Designing a minibinder against an arsenate reductase-related protein

A loop cysteine surrounded by arginines marks the binding site on the target, an arsenate reductase-related protein from Alicyclobacillus. An 81-residue minibinder faces this site with two helices.

Target sequence: MYSLYHLYGYRRCSTCRNAQAFLERLGADVSFHDIVEHPPDVATLHTWLEAVGGDIRSLVNTRGEVYRRRGLKEVAWPVDTWLEEMHRDGKLIRRPVLVTPSERVIVGFDEAAYRDAVAEEQAP

Starting binder sequence: SKKIYYDIFEFEHLGYKFELEFETESKENFKLVILFVKDMKEAKTEQDFLEIFNELEDFVNELLDKGKAKATISLKNLNNQ

Backbone model:
Amino acid sequence: MYSLYHLYGYRRCSTCRNAQAFLERLGADVSFHDIVEHPPDVATLHTWLEAVGGDIRSLVNTRGEVYRRRGLKEVAWPVDTWLEEMHRDGKLIRRPVLVTPSERVIVGFDEAAYRDAVAEEQAP
Amino acid sequence: SKKIYYDIFEFEHLGYKFELEFETESKENFKLVILFVKDMKEAKTEQDFLEIFNELEDFVNELLDKGKAKATISLKNLNNQ
Repeated sequence: MYSLYHLYGYRRCSTCRNAQAFLERLGADVSFHDIVEHPPDVATLHTWLEAVGGDIRSLVNTRGEVYRRRGLKEVAWPVDTWLEEMHRDGKLIRRPVLVTPSERVIVGFDEAAYRDAVAEEQAP
Repeated sequence: SKKIYYDIFEFEHLGYKFELEFETESKENFKLVILFVKDMKEAKTEQDFLEIFNELEDFVNELLDKGKAKATISLKNLNNQ
């Protein structure tokens, strides 16, 4: 009986490809979702935000070209504005985002966190 | 009459050798590359440095795929030698 992992990222992102390969080497069955072609809706993003503790900075791709191009370091947007802008442009979303079968959310590729999550899903 | 923006960016930092030869007709894209490189030079941890590099690499590769730049980019880990 296999449980499905959902990996959200950008298909041209090398970190996202490495994360998927890593999960597959651990035996995870992974479905990849391109957040640039199909940006998550605001409700989904809000769920992720709550799952990671409510700090919007945990979801913002502050190192990306869109954040830099738009000068977003200088803005003071409320959370709802950030979520709407992420829906408009998935390059603003920090990637990858892993959603486990038990709906744990992990933002960024962290090998130790991924190992722990896969082991947790396999525990009796 | 088209303007060409070109530079070679080379440096060593945090045990890595970075090289980028980059050419573009877009002043905006050229300025973004400069900003990425500046941030890499100022990074204080290996993790921060590599995360910035990965975003720069993704940006450069997207420009190459769209025909908006000519570039070669590499990062060599000097600590494994």

All structures here are computed, and every effect on binding is inferred from those models rather than measured. At the start, binder helix 1 lies against the target's E65, R68 and R69, while helix 2 runs past the target's R63, R95, K91, R12 and that cysteine, C13. Each mutant is built on and compared with the baseline, the best design so far.

Assume E62A/D65I is introduced into the binder. Is binding predicted to drop? Yes, it is, and the starting design remains the baseline. On helix 2, E62 forms a salt bridge with target K91, and D65 with target R12. Alanine makes no lasting contact, while isoleucine rests against R12 without pairing with its charge. The lost charge pairs probably matter, though their separate costs are unknown.

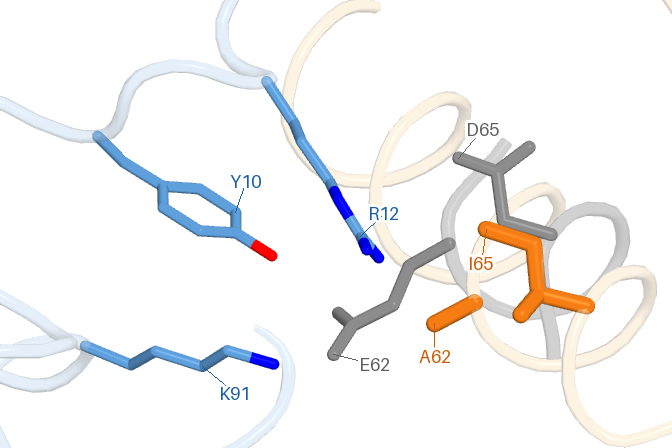
E62A/D65I is shown with old side chains in gray, new ones in orange, and target Y10, R12 and K91 in blue. These views use one predicted model apiece and draw its polar contacts as dashes; the text follows the consensus of the predictions, so the two can differ.

What effect does E55T have on affinity for the target? Predicted affinity decreases sharply. Binder E55, on helix 2, lies against target R63 and G64 and forms a salt bridge with R95. With threonine, the binder cannot be placed reliably on the target. A short, neutral side chain presumably cannot replace glutamate's reach and charge.

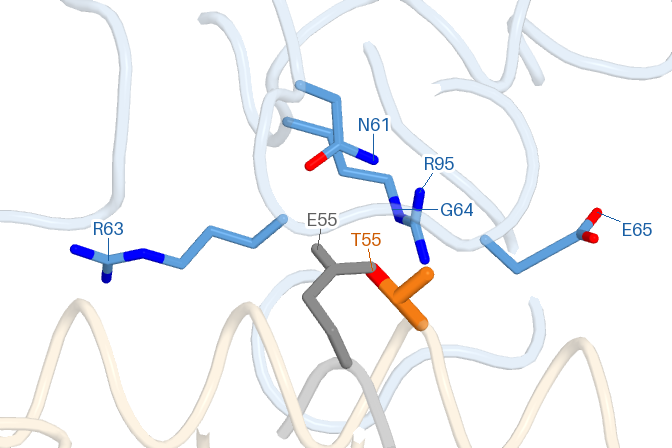
E55T is shown with target N61, R63, G64, E65 and R95.

Is E28L/L35F bad news for binding? Yes, the prediction is plainly worse. On helix 1, leucine keeps E28's contact with target R69 but gives up the salt bridge. Phenylalanine only grazes target R68, against which L35 sits snugly. Either loss could account for the decline.

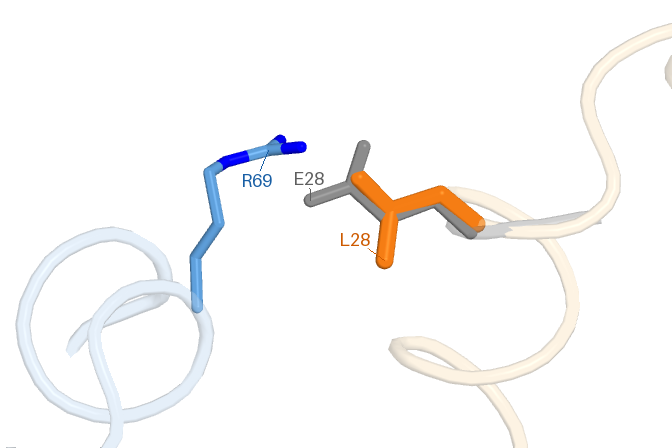
E28L is shown beside target R69.

Is the L35W mutant expected to keep, gain or lose binding? It is expected to gain binding, and it becomes the baseline. Both leucine and tryptophan at this helix 1 position lean on target R68. The partner is unchanged, but the broad indole ring may cover more of the arginine and interact favorably with its positive charge.

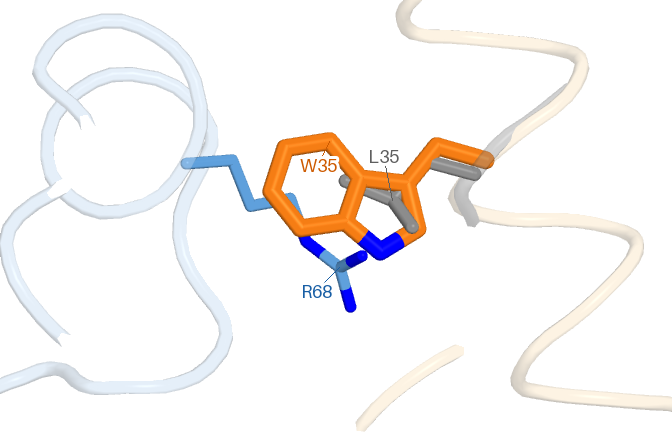
L35W is shown beside target R68.

After D48Y, does the binder hold the target more or less avidly? Much less avidly, the model suggests. Binder D48, on helix 2, forms a salt bridge with target R63. Tyrosine removes the charge and adds bulk, either of which could hurt, but the mutant's placement is too uncertain to describe new contacts.

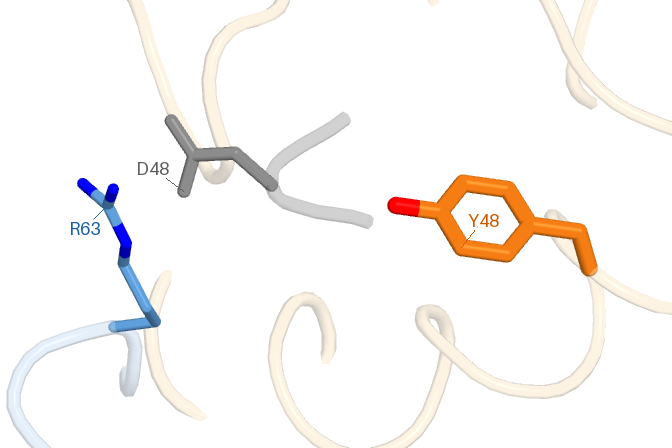
D48Y is laid onto the baseline's pose beside target R63.

Suppose D58Y/F59N is introduced. Is binding predicted to drop? Yes, steeply. In the baseline, helix 2 uses D58 to touch target C13 and pair with R95, and F59 to press against target E65. The mutant has no dependable bound arrangement. It trades an acid for a bulky ring and a ring for a small polar group, and the two effects cannot be separated.

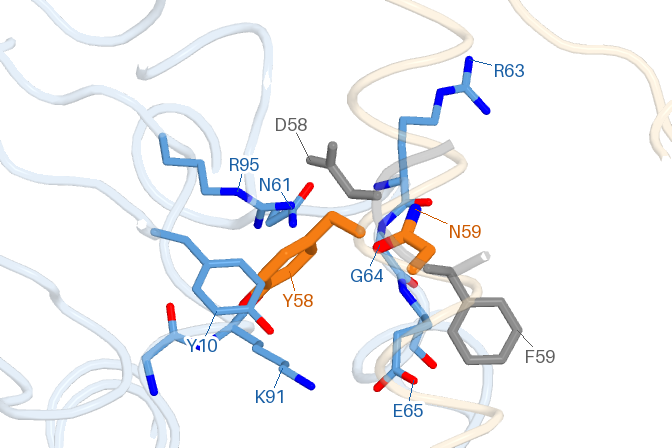
D58Y/F59N is laid onto the baseline's pose among target residues including Y10, E65, K91 and R95.

How does L32D/E55D affect affinity? Computed affinity decreases greatly. On helix 1, L32's nonpolar contact with target R68 and R69 gives way to salt bridges with both. Binder D55 keeps E55's contacts with target R63, G64 and R95, and the hydrogen bond to N61 seen in this baseline.

Elsewhere, binder F36 shifts from target R68 to G64, D48 settles against target R63, and E51 pairs with target R94. These contacts do not readily explain the fall. Leucine's lost packing may contribute, and added salt bridges evidently do not guarantee a better design.

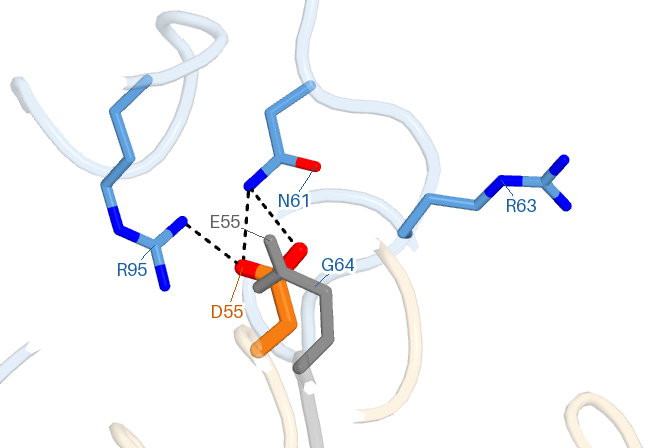
E55D is shown with target N61, R63, G64 and R95.

Would E57S/F59W be bad news for binding? No, it is predicted to be good news, and both helix 2 substitutions join W35 in the baseline. Serine gives up E57's hydrogen bond to target S14, while tryptophan rests on target E65 as phenylalanine does. Binder D58 now hydrogen-bonds to S14 and loses its salt bridge with target R95.

Binder N54 also loses its hydrogen bond to target T15, and binder E62 is no longer near the like charge of target E65. The larger ring and reduced repulsion may help, but neither substitution can take the credit alone.

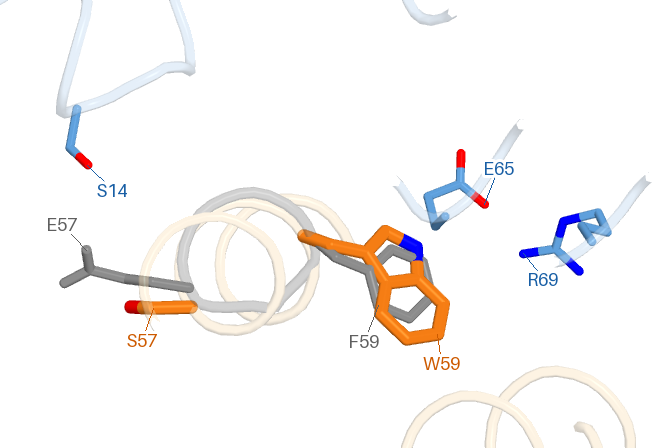
E57S/F59W is shown with target S14, E65 and R69.

Should we expect the F36W/N54K mutant to keep, gain or lose binding? It is predicted to lose a great deal. On helix 1, tryptophan retains F36's contacts with target E65 and R68, reaches G64, and hydrogen-bonds to the R63 backbone. Binder E55, however, loses contact with G64. On helix 2, N54 skims target S14 and T15, and lysine skims only T15. The large ring may crowd E55, or lysine may be unwelcome near so positive a surface.

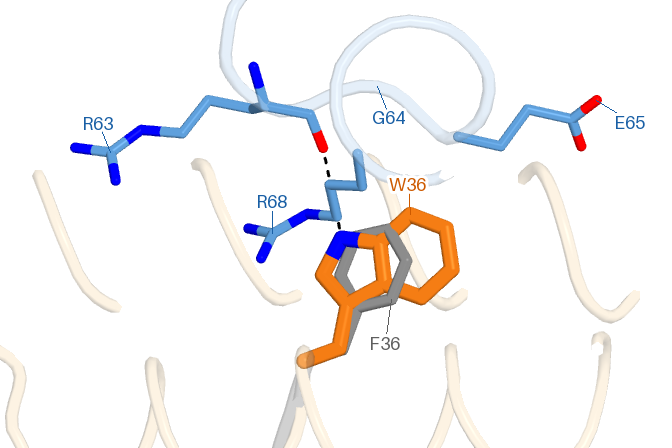
F36W is shown with target R63, G64, E65 and R68.

With E51D/E62P, is the target bound more or less avidly? Far less avidly, by prediction, and no trustworthy placement emerges. In the baseline, binder E51 only brushes target R63, whereas E62 hydrogen-bonds to target Y10, lies against R12 and pairs with K91. Proline lacks that acidic group and may distort helix 2, making it the likelier culprit, although it is not tested alone.

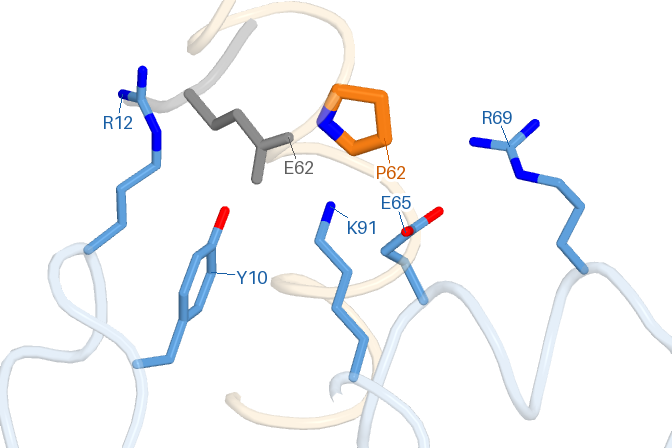
E62P is laid onto the baseline's pose near target residues including Y10, R12 and K91.

Assume W35I/W59F is introduced. Is binding predicted to drop? Yes, by a wide margin. Isoleucine hardly reaches target R68, on which binder W35 rests. Phenylalanine at binder position 59 still meets target E65, but with a smaller ring. The result fits the idea that broad aromatic surfaces help here, without showing which tryptophan matters more.

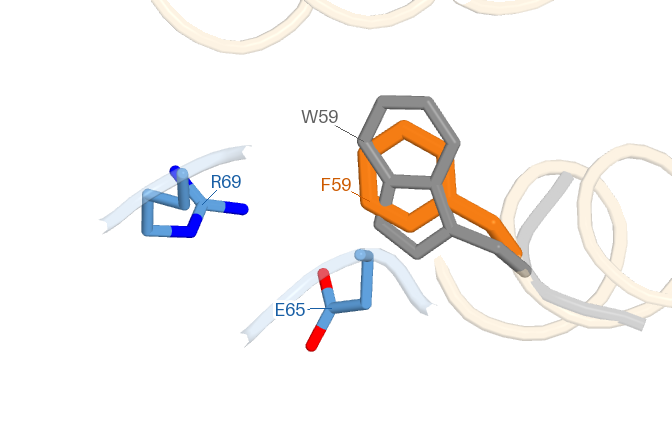
W59F is shown with target E65 and R69.

What does L32V/E62M do to affinity? Modelled affinity decreases sharply. The shorter valine keeps L32's contact with target R69 but loses R68. Methionine stays against target R12, yet gives up E62's hydrogen bond to target Y10 and salt bridge with K91. Binder D39 gains packing against target R68 and binder E51 pairs with target R63, apparently too little to compensate.

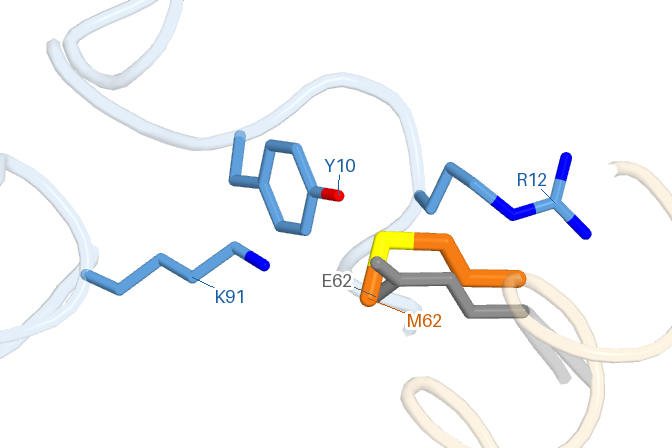
E62M is shown with target Y10, R12 and K91.

Does E55H spell bad news for binding? Yes, very bad news in the prediction. Histidine replaces the binder glutamate that lies along target R63 and G64 and pairs with R95, and the model finds no convincing way to seat the mutant. As with threonine, the missing negative charge is a plausible cause.

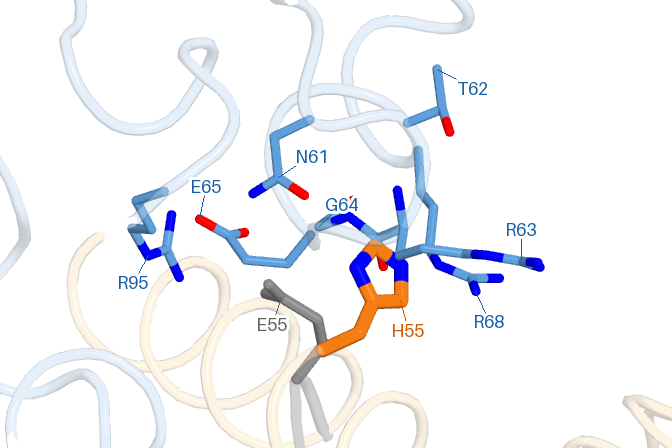
E55H is laid onto the baseline's pose among target residues including R63, G64 and R95.

Is the E28Q/F36Y mutant likely to keep, gain or lose binding? It is predicted to keep about the same binding, so the baseline stands. Glutamine stays against target R69, with a hydrogen bond replacing E28's salt bridge. Tyrosine preserves F36's contacts with target E65 and R68 and adds hydrogen bonds to the backbone of R63 and E65, while binder E55 loses contact with target G64. Gains and losses may cancel.

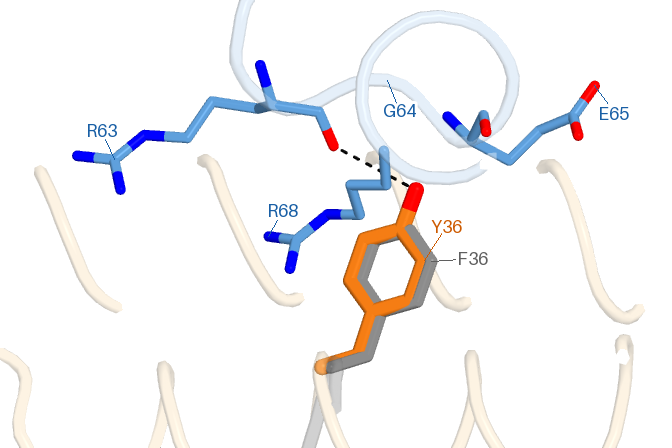
F36Y is shown with target R63, G64, E65 and R68.

After L32D/W35Y, does the binder bind more or less avidly? Much less avidly, according to the model. Aspartate touches and pairs with target R69 but loses L32's contact with R68, while tyrosine meets R68 with a smaller ring than tryptophan's. Binder F36 moves from target E65 to G64, binder E55 comes near the like charge of E65, and binder E51 pairs with target R63. Both mutants carrying L32D fare poorly, which suggests a need for nonpolar packing there, though neither isolates it.

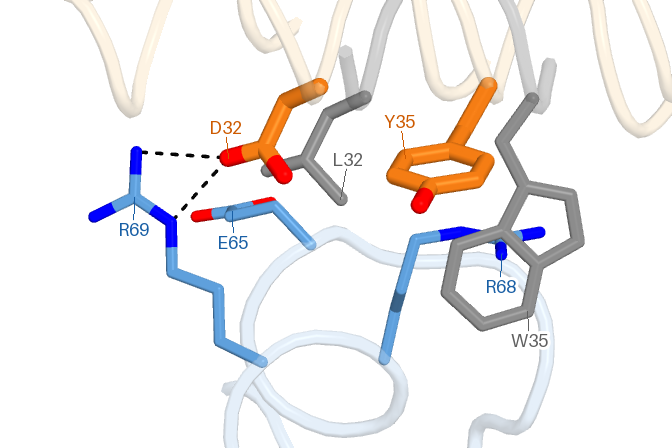
L32D/W35Y is shown with target E65, R68 and R69.

Suppose I52V/F53Y is introduced. Is binding predicted to drop? No, it is predicted to rise, and this mutant becomes the baseline. On helix 2, I52 rests against target R63, whereas valine only brushes R63 and R68. Neither aromatic residue at binder position 53 makes a persistent target contact. Binder E51 gains a salt bridge with R63, perhaps because valine leaves more room, but that bridge also appears in poorer mutants, so the contacts do not fully explain the gain.

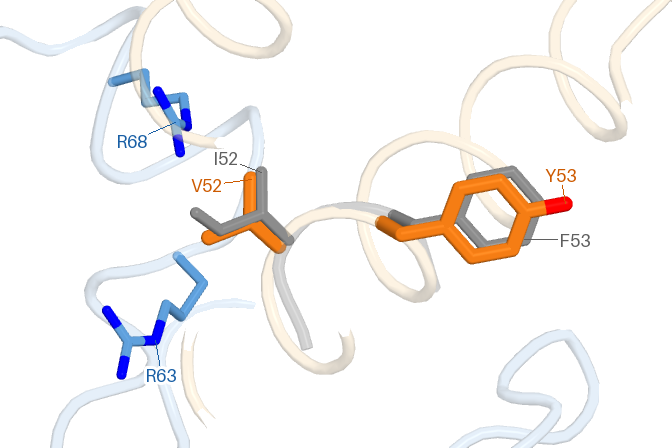
I52V/F53Y is shown with target R63 and R68.

The best design overall carries L35W/I52V/F53Y/E57S/F59W. It is predicted to bind far better than the start, and its interface is modelled with confidence.

Final binder sequence: SKKIYYDIFEFEHLGYKFELEFETESKENFKLVIWFVKDMKEAKTEQDFLEVYNELSDWVNELLDKGKAKATISLKNLNNQ

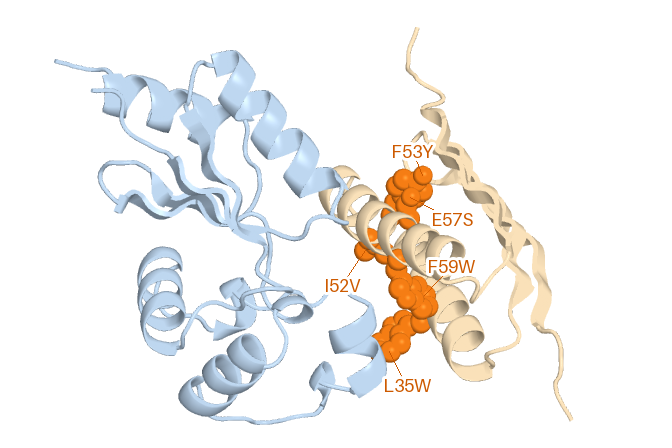
The whole final complex is shown with the target in pale blue, the binder in pale orange, and side chains that differ from the start as orange spheres.

Against this positively charged site, the predictions favor a binder with acidic side chains along helix 2. Binder D48 and E51 pair with target R63, E55 with target R95, E62 with target K91, and D65 with target R12, while binder D58 lies against target C13 and hydrogen-bonds to S14. The clearest cases are D48 and E55, where single substitutions are very costly. Every mutant that replaces E62 also fares worse, though each carries another substitution.

The predictions also favor broad packing against the target's E65, R68 and R69. On the binder, this means leucine at 32, tryptophan at 35 and probably 59, and phenylalanine or perhaps tyrosine at 36. Only the tryptophan at 35 shows its benefit in isolation. Around them, binder D39 pairs with target R68, and N29 and a polar residue at 28 engage target R69. Serine at 57 and the V52/Y53 pair are favored as parts of combined changes.

The models argue against stripping or shortening the helix 2 acids that pair with the target, shrinking the tryptophans, or putting a short or charged residue at 32. More tentatively, they disfavor proline at 62 and tryptophan at 36 combined with lysine at 54. They favor keeping close packing and charge pairing together, since an added salt bridge or hydrogen bond often fails to make up for what is lost nearby.